Client: The target is an Hpt domain-containing protein from Eubacteriales, with this sequence: MEIKINEDAFRGAHTLKGVCQNLSFDRLYEVSHELTELLRDRTGEQPGIPEAMEKVTEVYEMTIEEIKKGL

The starting minibinder is: EEEEEEEEEAEIEEFIIILAKQFAKVLFKIQIELQAAAGMSKEVRKEIFKSKLEDELEALEEILEEFKDSPAIQKIVKKIIKKTKKIIAQ

In silico complex, binder last:
Amino acid sequence: MEIKINEDAFRGAHTLKGVCQNLSFDRLYEVSHELTELLRDRTGEQPGIPEAMEKVTEVYEMTIEEIKKGL
Amino acid sequence: EEEEEEEEEAEIEEFIIILAKQFAKVLFKIQIELQAAAGMSKEVRKEIFKSKLEDELEALEEILEEFKDSPAIQKIVKKIIKKTKKIIAQ
Repeated sequence: MEIKINEDAFRGAHTLKGVCQNLSFDRLYEVSHELTELLRDRTGEQPGIPEAMEKVTEVYEMTIEEIKKGL
Repeated sequence: EEEEEEEEEAEIEEFIIILAKQFAKVLFKIQIELQAAAGMSKEVRKEIFKSKLEDELEALEEILEEFKDSPAIQKIVKKIIKKTKKIIAQ
């Protein structure tokens, strides 16, 4: 169970990283990459994962605001 | 007690997966639809942008229901919903 959940978390973050790379969202790519690397480790004790996800959320919202400004 | 802690961690990680996939889905849909509308008016492009964020709000409400037993997840998702609504209203 734990292994499946960590594997699924890695795939979710990796998908976001791939989308950011294809769409040239540099900052969001960086924070998504950090989250992906934390999830890849699979140690189960990555105290930085919630903080990394919060950072991804904040940068995602900034990215959405930037897109709005360029309409 | 350790099993309860592991279940909370598993629930948080499941939530992270779902949320990350949702962010990617929204960005991808926005990009594709705005590219298709590149020659259209600013008003049409703004409506497309608004429509995709409204879709995100619906997905976020579903996430709230899925994780209704986690006050931590509820707080996080409600904050995202509030911010998303503000972006739409601006």

Consultant: All the structures and binding outcomes here are computed, and none is measured.

Client: I'm worried that Ile17 to Val and Phe23 to Ile might wreck binding. Should I be?

Consultant: No, predicted binding is about the same, so the starting design remains the parent. In the binder's first helix, Val17 keeps isoleucine's contacts with target Asp8 and Ala9. Ile23 holds on to target Leu16 and Tyr60 but loses Met53 and Thr57, suggesting that the aromatic ring is dispensable.

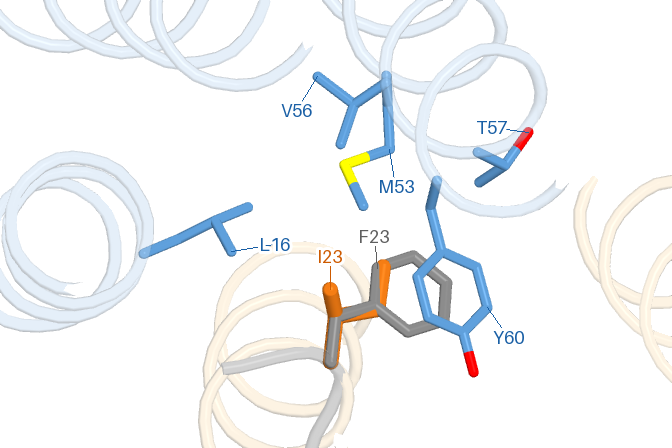
Phe23 to Ile near target Leu16, Met53 and Tyr60, with the old side chain gray, the new one orange and target residues blue. The close-ups each come from a single predicted structure, whose polar contacts are dashed; the text follows the consensus of the predictions, so the two can differ.

Client: Is the binder worse than the parent after Glu13 to Leu, Phe23 to Ile and Phe28 to Tyr?

Consultant: No, it is predicted to bind better, and this variant becomes the parent. Glu13 only grazes target Asn6, whereas Leu13 settles against target Ile5. Ile23 again touches target Leu16 and Tyr60, and either ring at 28 just brushes target Val19. The new hydrophobic contact at 13 is a plausible cause, but none of the mutations is tested alone.

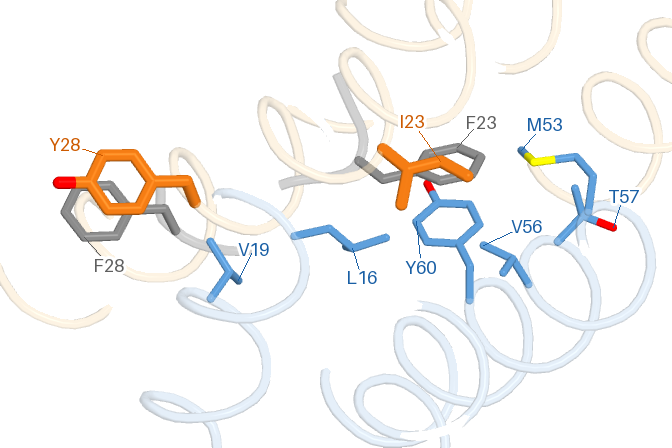
Phe23 to Ile and Phe28 to Tyr, with target Leu16, Val19 and Tyr60.

Client: What do Leu34 to Ser and Ile80 to Lys do to binding?

Consultant: They weaken predicted binding, so the parent stays. Leu34 rests on target Leu71, which the small, polar serine hardly reaches. In the third helix, Ile80 sits against target Thr57, while lysine only skims Thr57, Tyr60 and Glu61. Both mutations give up nonpolar packing, and either could be responsible.

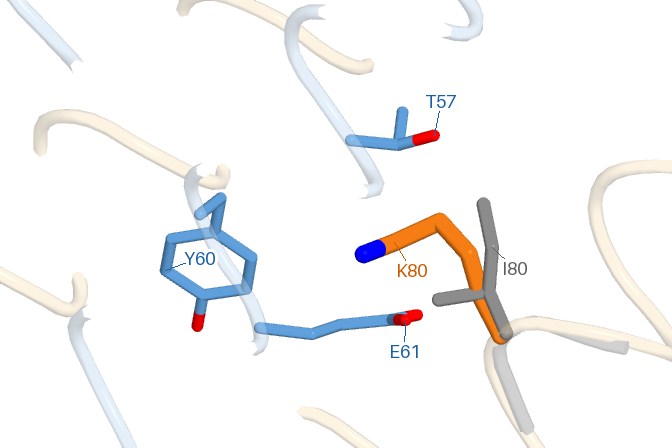
Ile80 to Lys beside target Thr57, Tyr60 and Glu61.

Client: Do Ala20 to Leu and Phe49 to Ile reduce affinity?

Consultant: Yes, predicted affinity falls, and neither is kept. Ala20 lightly touches target Leu16 and Met53, while leucine presses against Gly12, Ala13, Leu35 and Met53. In the second helix, Ile49 retains target Ile67, Lys68 and Leu71 but loses phenylalanine's contact with Ile64. Leucine may hold the helices apart, or the missing ring may be the cost.

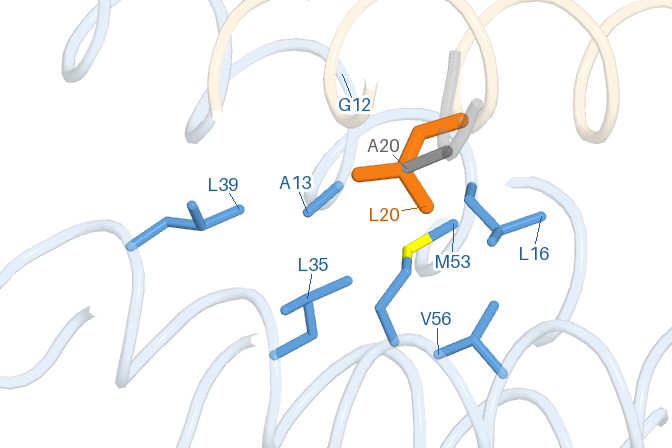
Ala20 to Leu among target Gly12, Ala13, Leu35 and Met53.

Client: Do Leu13 to Met, Ile23 to Lys and Leu27 to Met make the binder less effective?

Consultant: Yes, it is predicted to be less effective, and the parent stands. Met13 trades target Ile5 for Ile49, and Met27 reaches beyond target Tyr60 to Thr63, Ile64 and Ile67. Lys23 leaves target Leu16 and lies along Met53, Thr57 and Tyr60. Putting a charge on that largely nonpolar surface is probably costly, though the methionines may contribute.

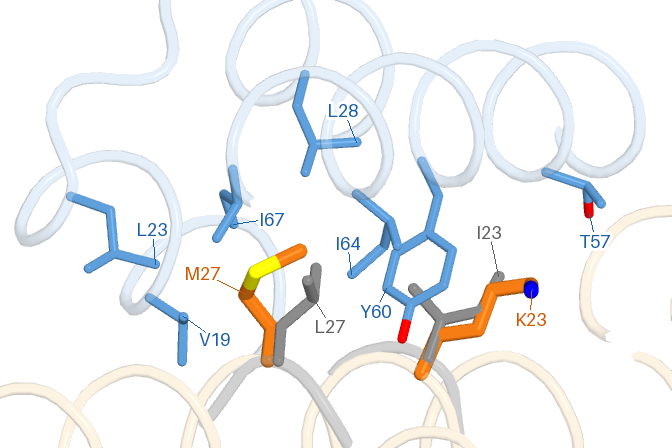
Leu27 to Met and Ile23 to Lys, with target Thr57, Tyr60, Ile64 and Ile67.

Client: Should I worry that Ile12 to Met might wreck binding?

Consultant: No, the prediction leaves binding about where it is, and the parent keeps Ile12. Neither side chain makes a lasting contact with the target in this comparison, which probably explains why the swap matters so little.

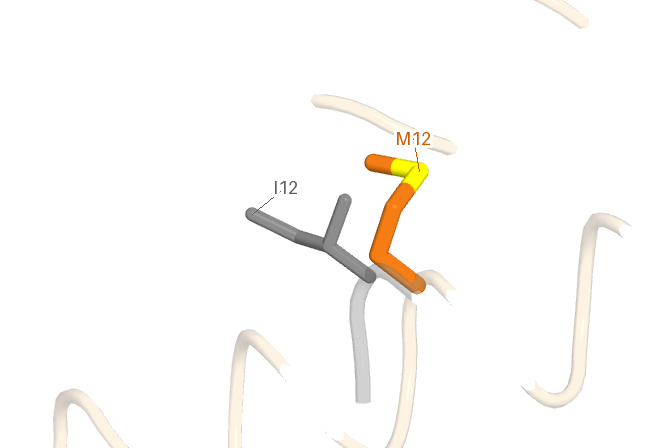
Ile12 to Met, with no target residue close enough to be drawn.

Client: Is it a worse binder than the parent after Ile23 to Trp, Tyr28 to Phe and Gln31 to Trp?

Consultant: Yes, it is predicted to bind worse, so all three are dropped. Trp23 covers target Met53, Val56, Thr57 and Tyr60 but loses Leu16, and binder Val26 comes away from Tyr60. Phe28 sits more firmly on target Val19, and Trp31 meets target Leu23 as glutamine does. The added bulk may disturb how the first helix seats.

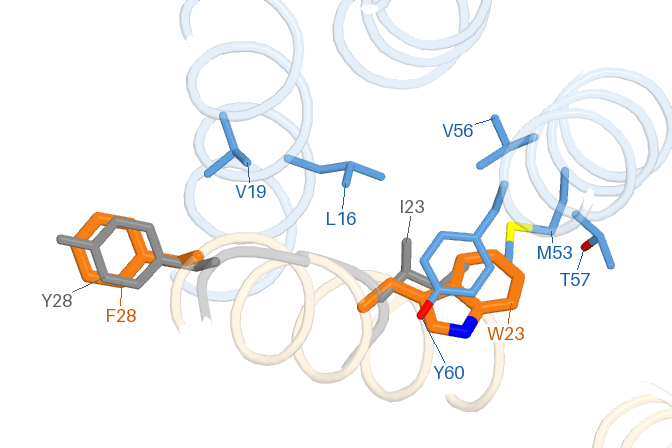
Ile23 to Trp and Tyr28 to Phe, with target Leu16, Val19, Val56 and Tyr60.

Client: What does Ile17 to Thr do to binding?

Consultant: It greatly strengthens predicted binding, and this variant is the new parent. Isoleucine simply leans on target Asp8 and Ala9. Threonine keeps the Asp8 contact and forms a hydrogen bond to the backbone of Ala9. Nearby, binder Leu13 gains target Ala9 and binder Ala20 gains target Gly12. This lone mutation earns the credit, and the hydroxyl is the likely reason: valine, similar in size but nonpolar, brings no gain in the earlier variant that includes it.

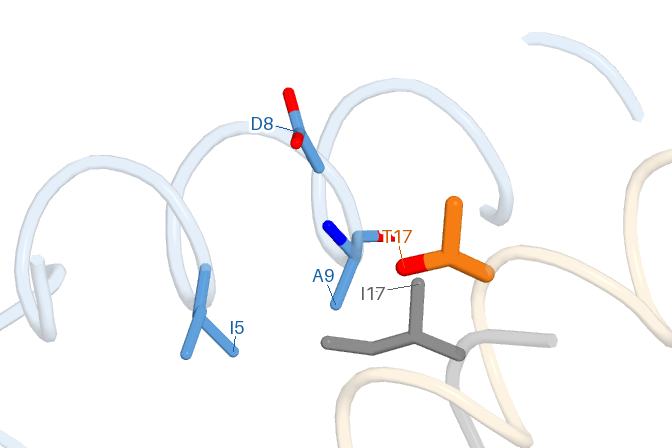
Ile17 to Thr beside target Ile5, Asp8 and Ala9.

Client: Do Glu6 to Lys, Ile16 to Lys and Leu53 to Ile reduce affinity?

Consultant: Yes, predicted affinity drops sharply and the binder shifts on the target, so the parent is unchanged. Lys6 removes a like-charge pairing with target Glu2 but finds no stable partner. Lys16 still touches target Met53, now bringing a charge into mostly hydrophobic surroundings. Binder Ile53 scarcely reaches target Ile64, which leucine packs against. Those last two changes are the likelier causes.

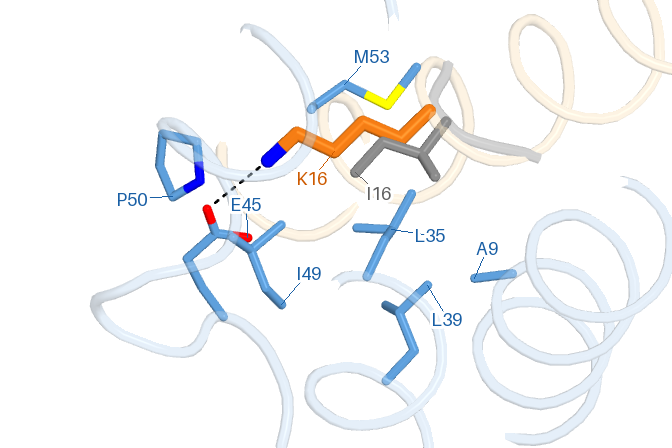
Ile16 to Lys among target Leu35, Leu39, Ile49 and Met53.

Client: Is the binder less effective with Ala20 to Tyr and Ile87 to Asp?

Consultant: Yes, less effective by prediction, and neither is adopted. Alanine touches target Gly12 and Leu16; tyrosine spreads over Ala13, Leu16, Leu35, Met53 and Val56 and hydrogen bonds to the Met53 backbone. Asp87 keeps target Ile64, loses Glu65 and swaps a backbone hydrogen bond to Lys68 for a salt bridge. The contacts alone don't explain the decline. Both variants that enlarge Ala20 fare worse, hinting at crowding, but each carries a second mutation.

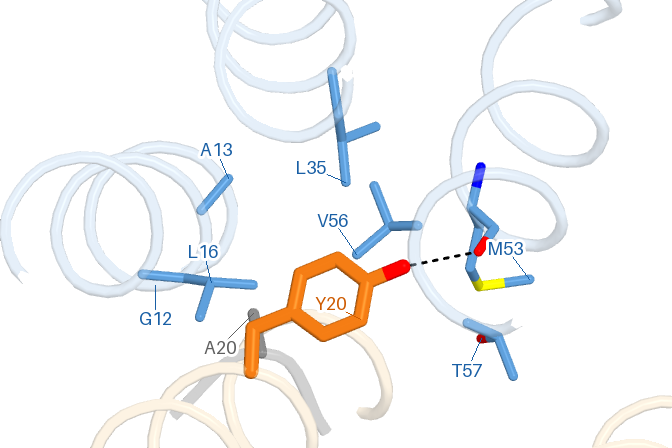
Ala20 to Tyr among target Ala13, Leu16, Leu35, Met53 and Val56.

Client: I'm worried about Thr17 to Phe, Ile23 to Trp and Tyr28 to Ile. Might they harm binding?

Consultant: Yes, binding is predicted to worsen, and the parent stays. Phe17 touches target Asp8 but cannot supply threonine's hydrogen bond to Ala9. Trp23 adds target Met53, Val56 and Thr57, while binder Val26 again loses Tyr60. Ile28 meets target Val19, whereas tyrosine grazes Leu23. Losing the hydroxyl at 17 could be enough, though tryptophan's bulk is also suspect.

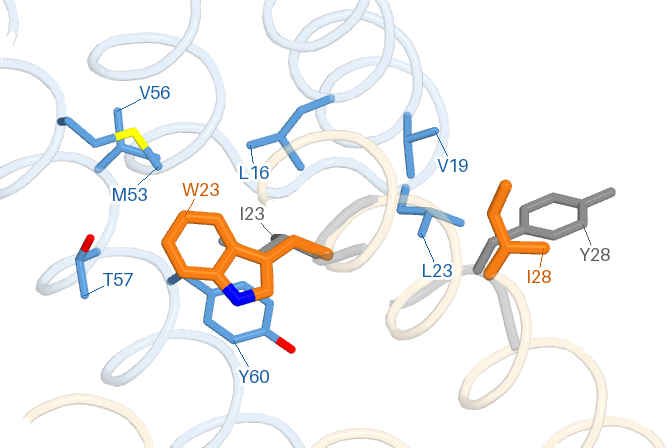
Ile23 to Trp and Tyr28 to Ile, with target Leu16, Val19, Met53 and Tyr60.

Client: Does it bind worse than the parent after Lys42 to Arg?

Consultant: No, it is predicted to bind about the same, so Lys42 is retained. Both long, positive side chains reach from the second helix to Leu71 at the target's end. Arginine adds a hydrogen bond to that residue's backbone, but such a peripheral bond may be worth little in competition with water.

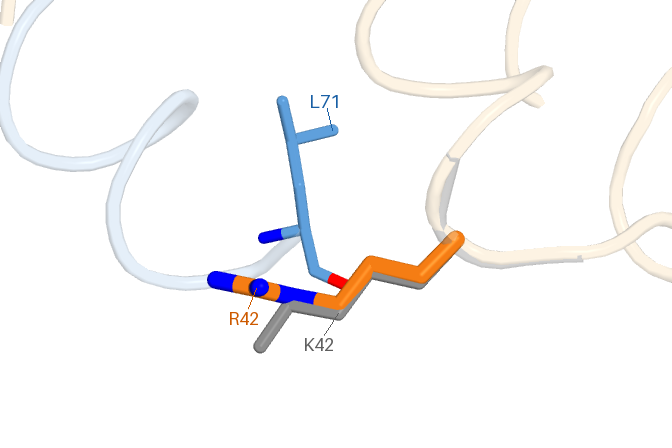
Lys42 to Arg next to target Leu71.

Client: What does Lys46 to Leu do?

Consultant: Nothing notable: predicted binding holds steady, and the parent keeps its lysine. Lys46 only brushes target Leu71, while leucine packs against both Lys68 and Leu71. Extra contact at this edge seems to bring little reward.

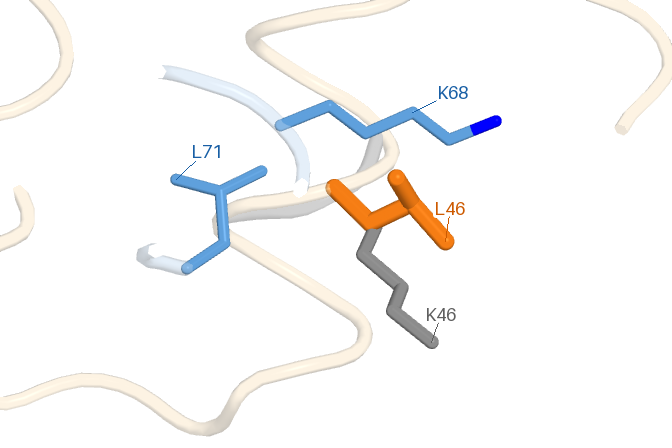
Lys46 to Leu beside target Lys68 and Leu71.

Client: Do Ala24 to Asn and Gln90 to Tyr lower affinity?

Consultant: Yes, predicted affinity is far lower, and both are set aside. Ala24 nestles against target Leu16 and Val19. Asparagine touches Thr15 and Leu16 instead, and binder Lys21 loses target Gly12. At the binder's tip, Tyr90 preserves the backbone hydrogen bond to target Lys68. That points, without proof, to a larger, polar side chain fitting poorly at 24.

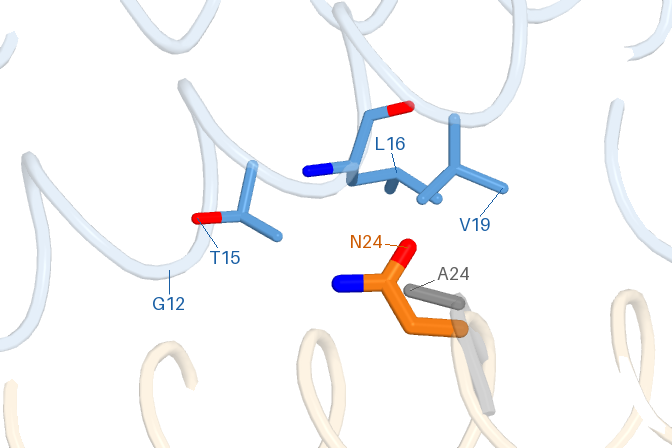
Ala24 to Asn near target Gly12, Thr15, Leu16 and Val19.

Client: Do Glu6 to Asp, Leu27 to Asn and Lys42 to Glu render the binder less effective?

Consultant: Yes, it is predicted to be much less effective, so the parent remains. Asp6 is still a negative charge near target Glu2. Asn27 keeps leucine's neighbors, target Phe25 and Tyr60, but puts a polar amide against those rings. Glu42 largely loses lysine's hold on target Leu71. Lost hydrophobicity at 27 is plausible as a cause, as is the charge reversal at 42.

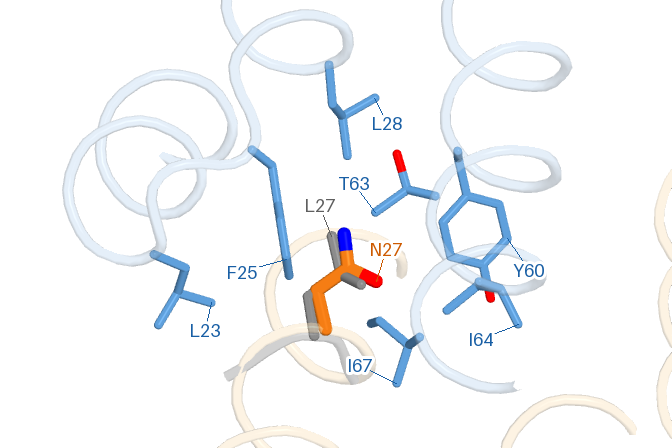
Leu27 to Asn among target Phe25, Tyr60 and Ile67.

Client: Should I be worried that Glu9 to Arg and Lys75 to Arg might wreck binding?

Consultant: No, they are predicted to enhance it, and this variant becomes the parent. Glu9 sits close to the similarly charged target Glu45; arginine removes that repulsion and lies against Gly44 and Glu45 in a target loop. Lys75 has no steady partner, whereas Arg75 forms a salt bridge with target Glu54. Both suit an acidic surface, though their shares cannot be separated.

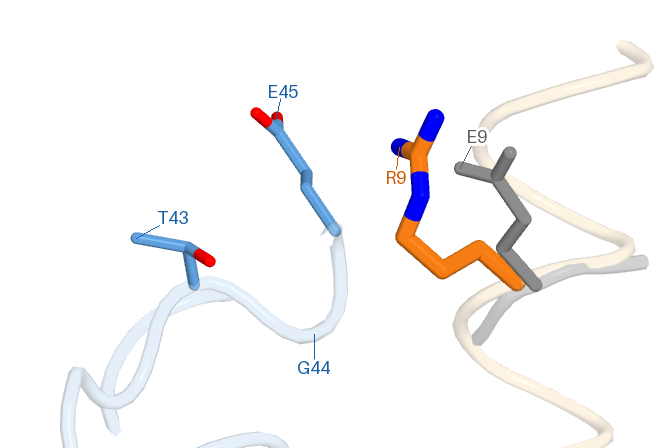
Glu9 to Arg beside target Thr43, Gly44 and Glu45.

Client: Is it a worse binder than the parent after Ile30 to Arg and Leu53 to Val?

Consultant: Yes, it is predicted to be far worse, and neither is kept. In the parent, Ile30 rests on target Ile67 and Leu53 on target Ile64. The variant has no reliably predicted binding arrangement, so its contacts are unknown. Adding a charge and shortening a side chain could each undermine this hydrophobic patch.

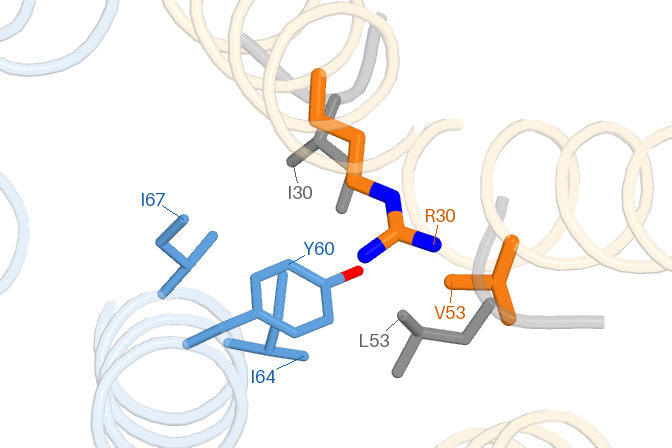
Ile30 to Arg and Leu53 to Val, with target Tyr60, Ile64 and Ile67.

Client: Which design is best overall?

Consultant: It is the one carrying Glu9 to Arg, Glu13 to Leu, Ile17 to Thr, Phe23 to Ile, Phe28 to Tyr and Lys75 to Arg. It is predicted to bind far better than the start, with a confidently modelled interface.

Its sequence is: EEEEEEEERAEILEFITILAKQIAKVLYKIQIELQAAAGMSKEVRKEIFKSKLEDELEALEEILEEFKDSPAIQRIVKKIIKKTKKIIAQ

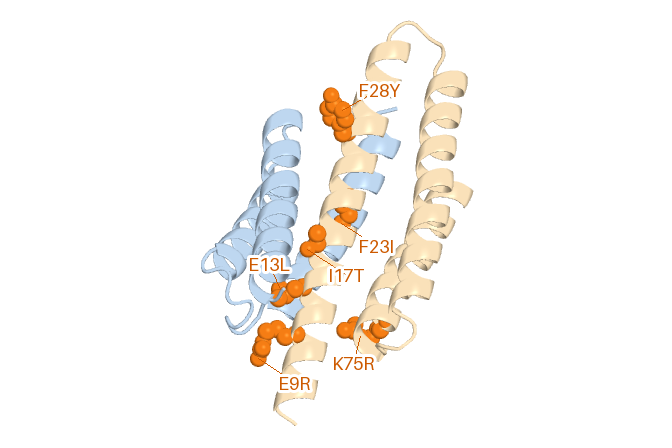
The whole final complex, with the target pale blue, the binder pale orange and side chains that differ from the start as orange spheres.

Client: So what does this target want from a binder?

Consultant: The predictions favor a snug hydrophobic face with well-placed polar groups around it. The clearest preference is a small hydrogen-bonding side chain, Thr17, at the backbone of target Ala9.

The other preferences come from combined mutations and are less certain. The first helix does well with Leu13 by target Ile5, Ile16 by Met53, and Ile23 and Leu27 by Tyr60. Small alanines seem to suit binder positions 20 and 24, facing target Leu16. Binder Ile30, Leu34, Phe49 and Leu53 cover the target's nonpolar Ile64, Ile67 and Leu71, while Ile80 and Ile87 add packing from the third helix. Arginines at 9 and 75 complement target Glu45 and Glu54.

The predictions argue against charged or polar replacements in the hydrophobic core, trimming its anchors, and bulk at binder positions 17, 20 and 24 or tryptophan at 23. Extra contacts from positions 42 and 46 gain little, and a side chain that touches more of the target is not necessarily favored.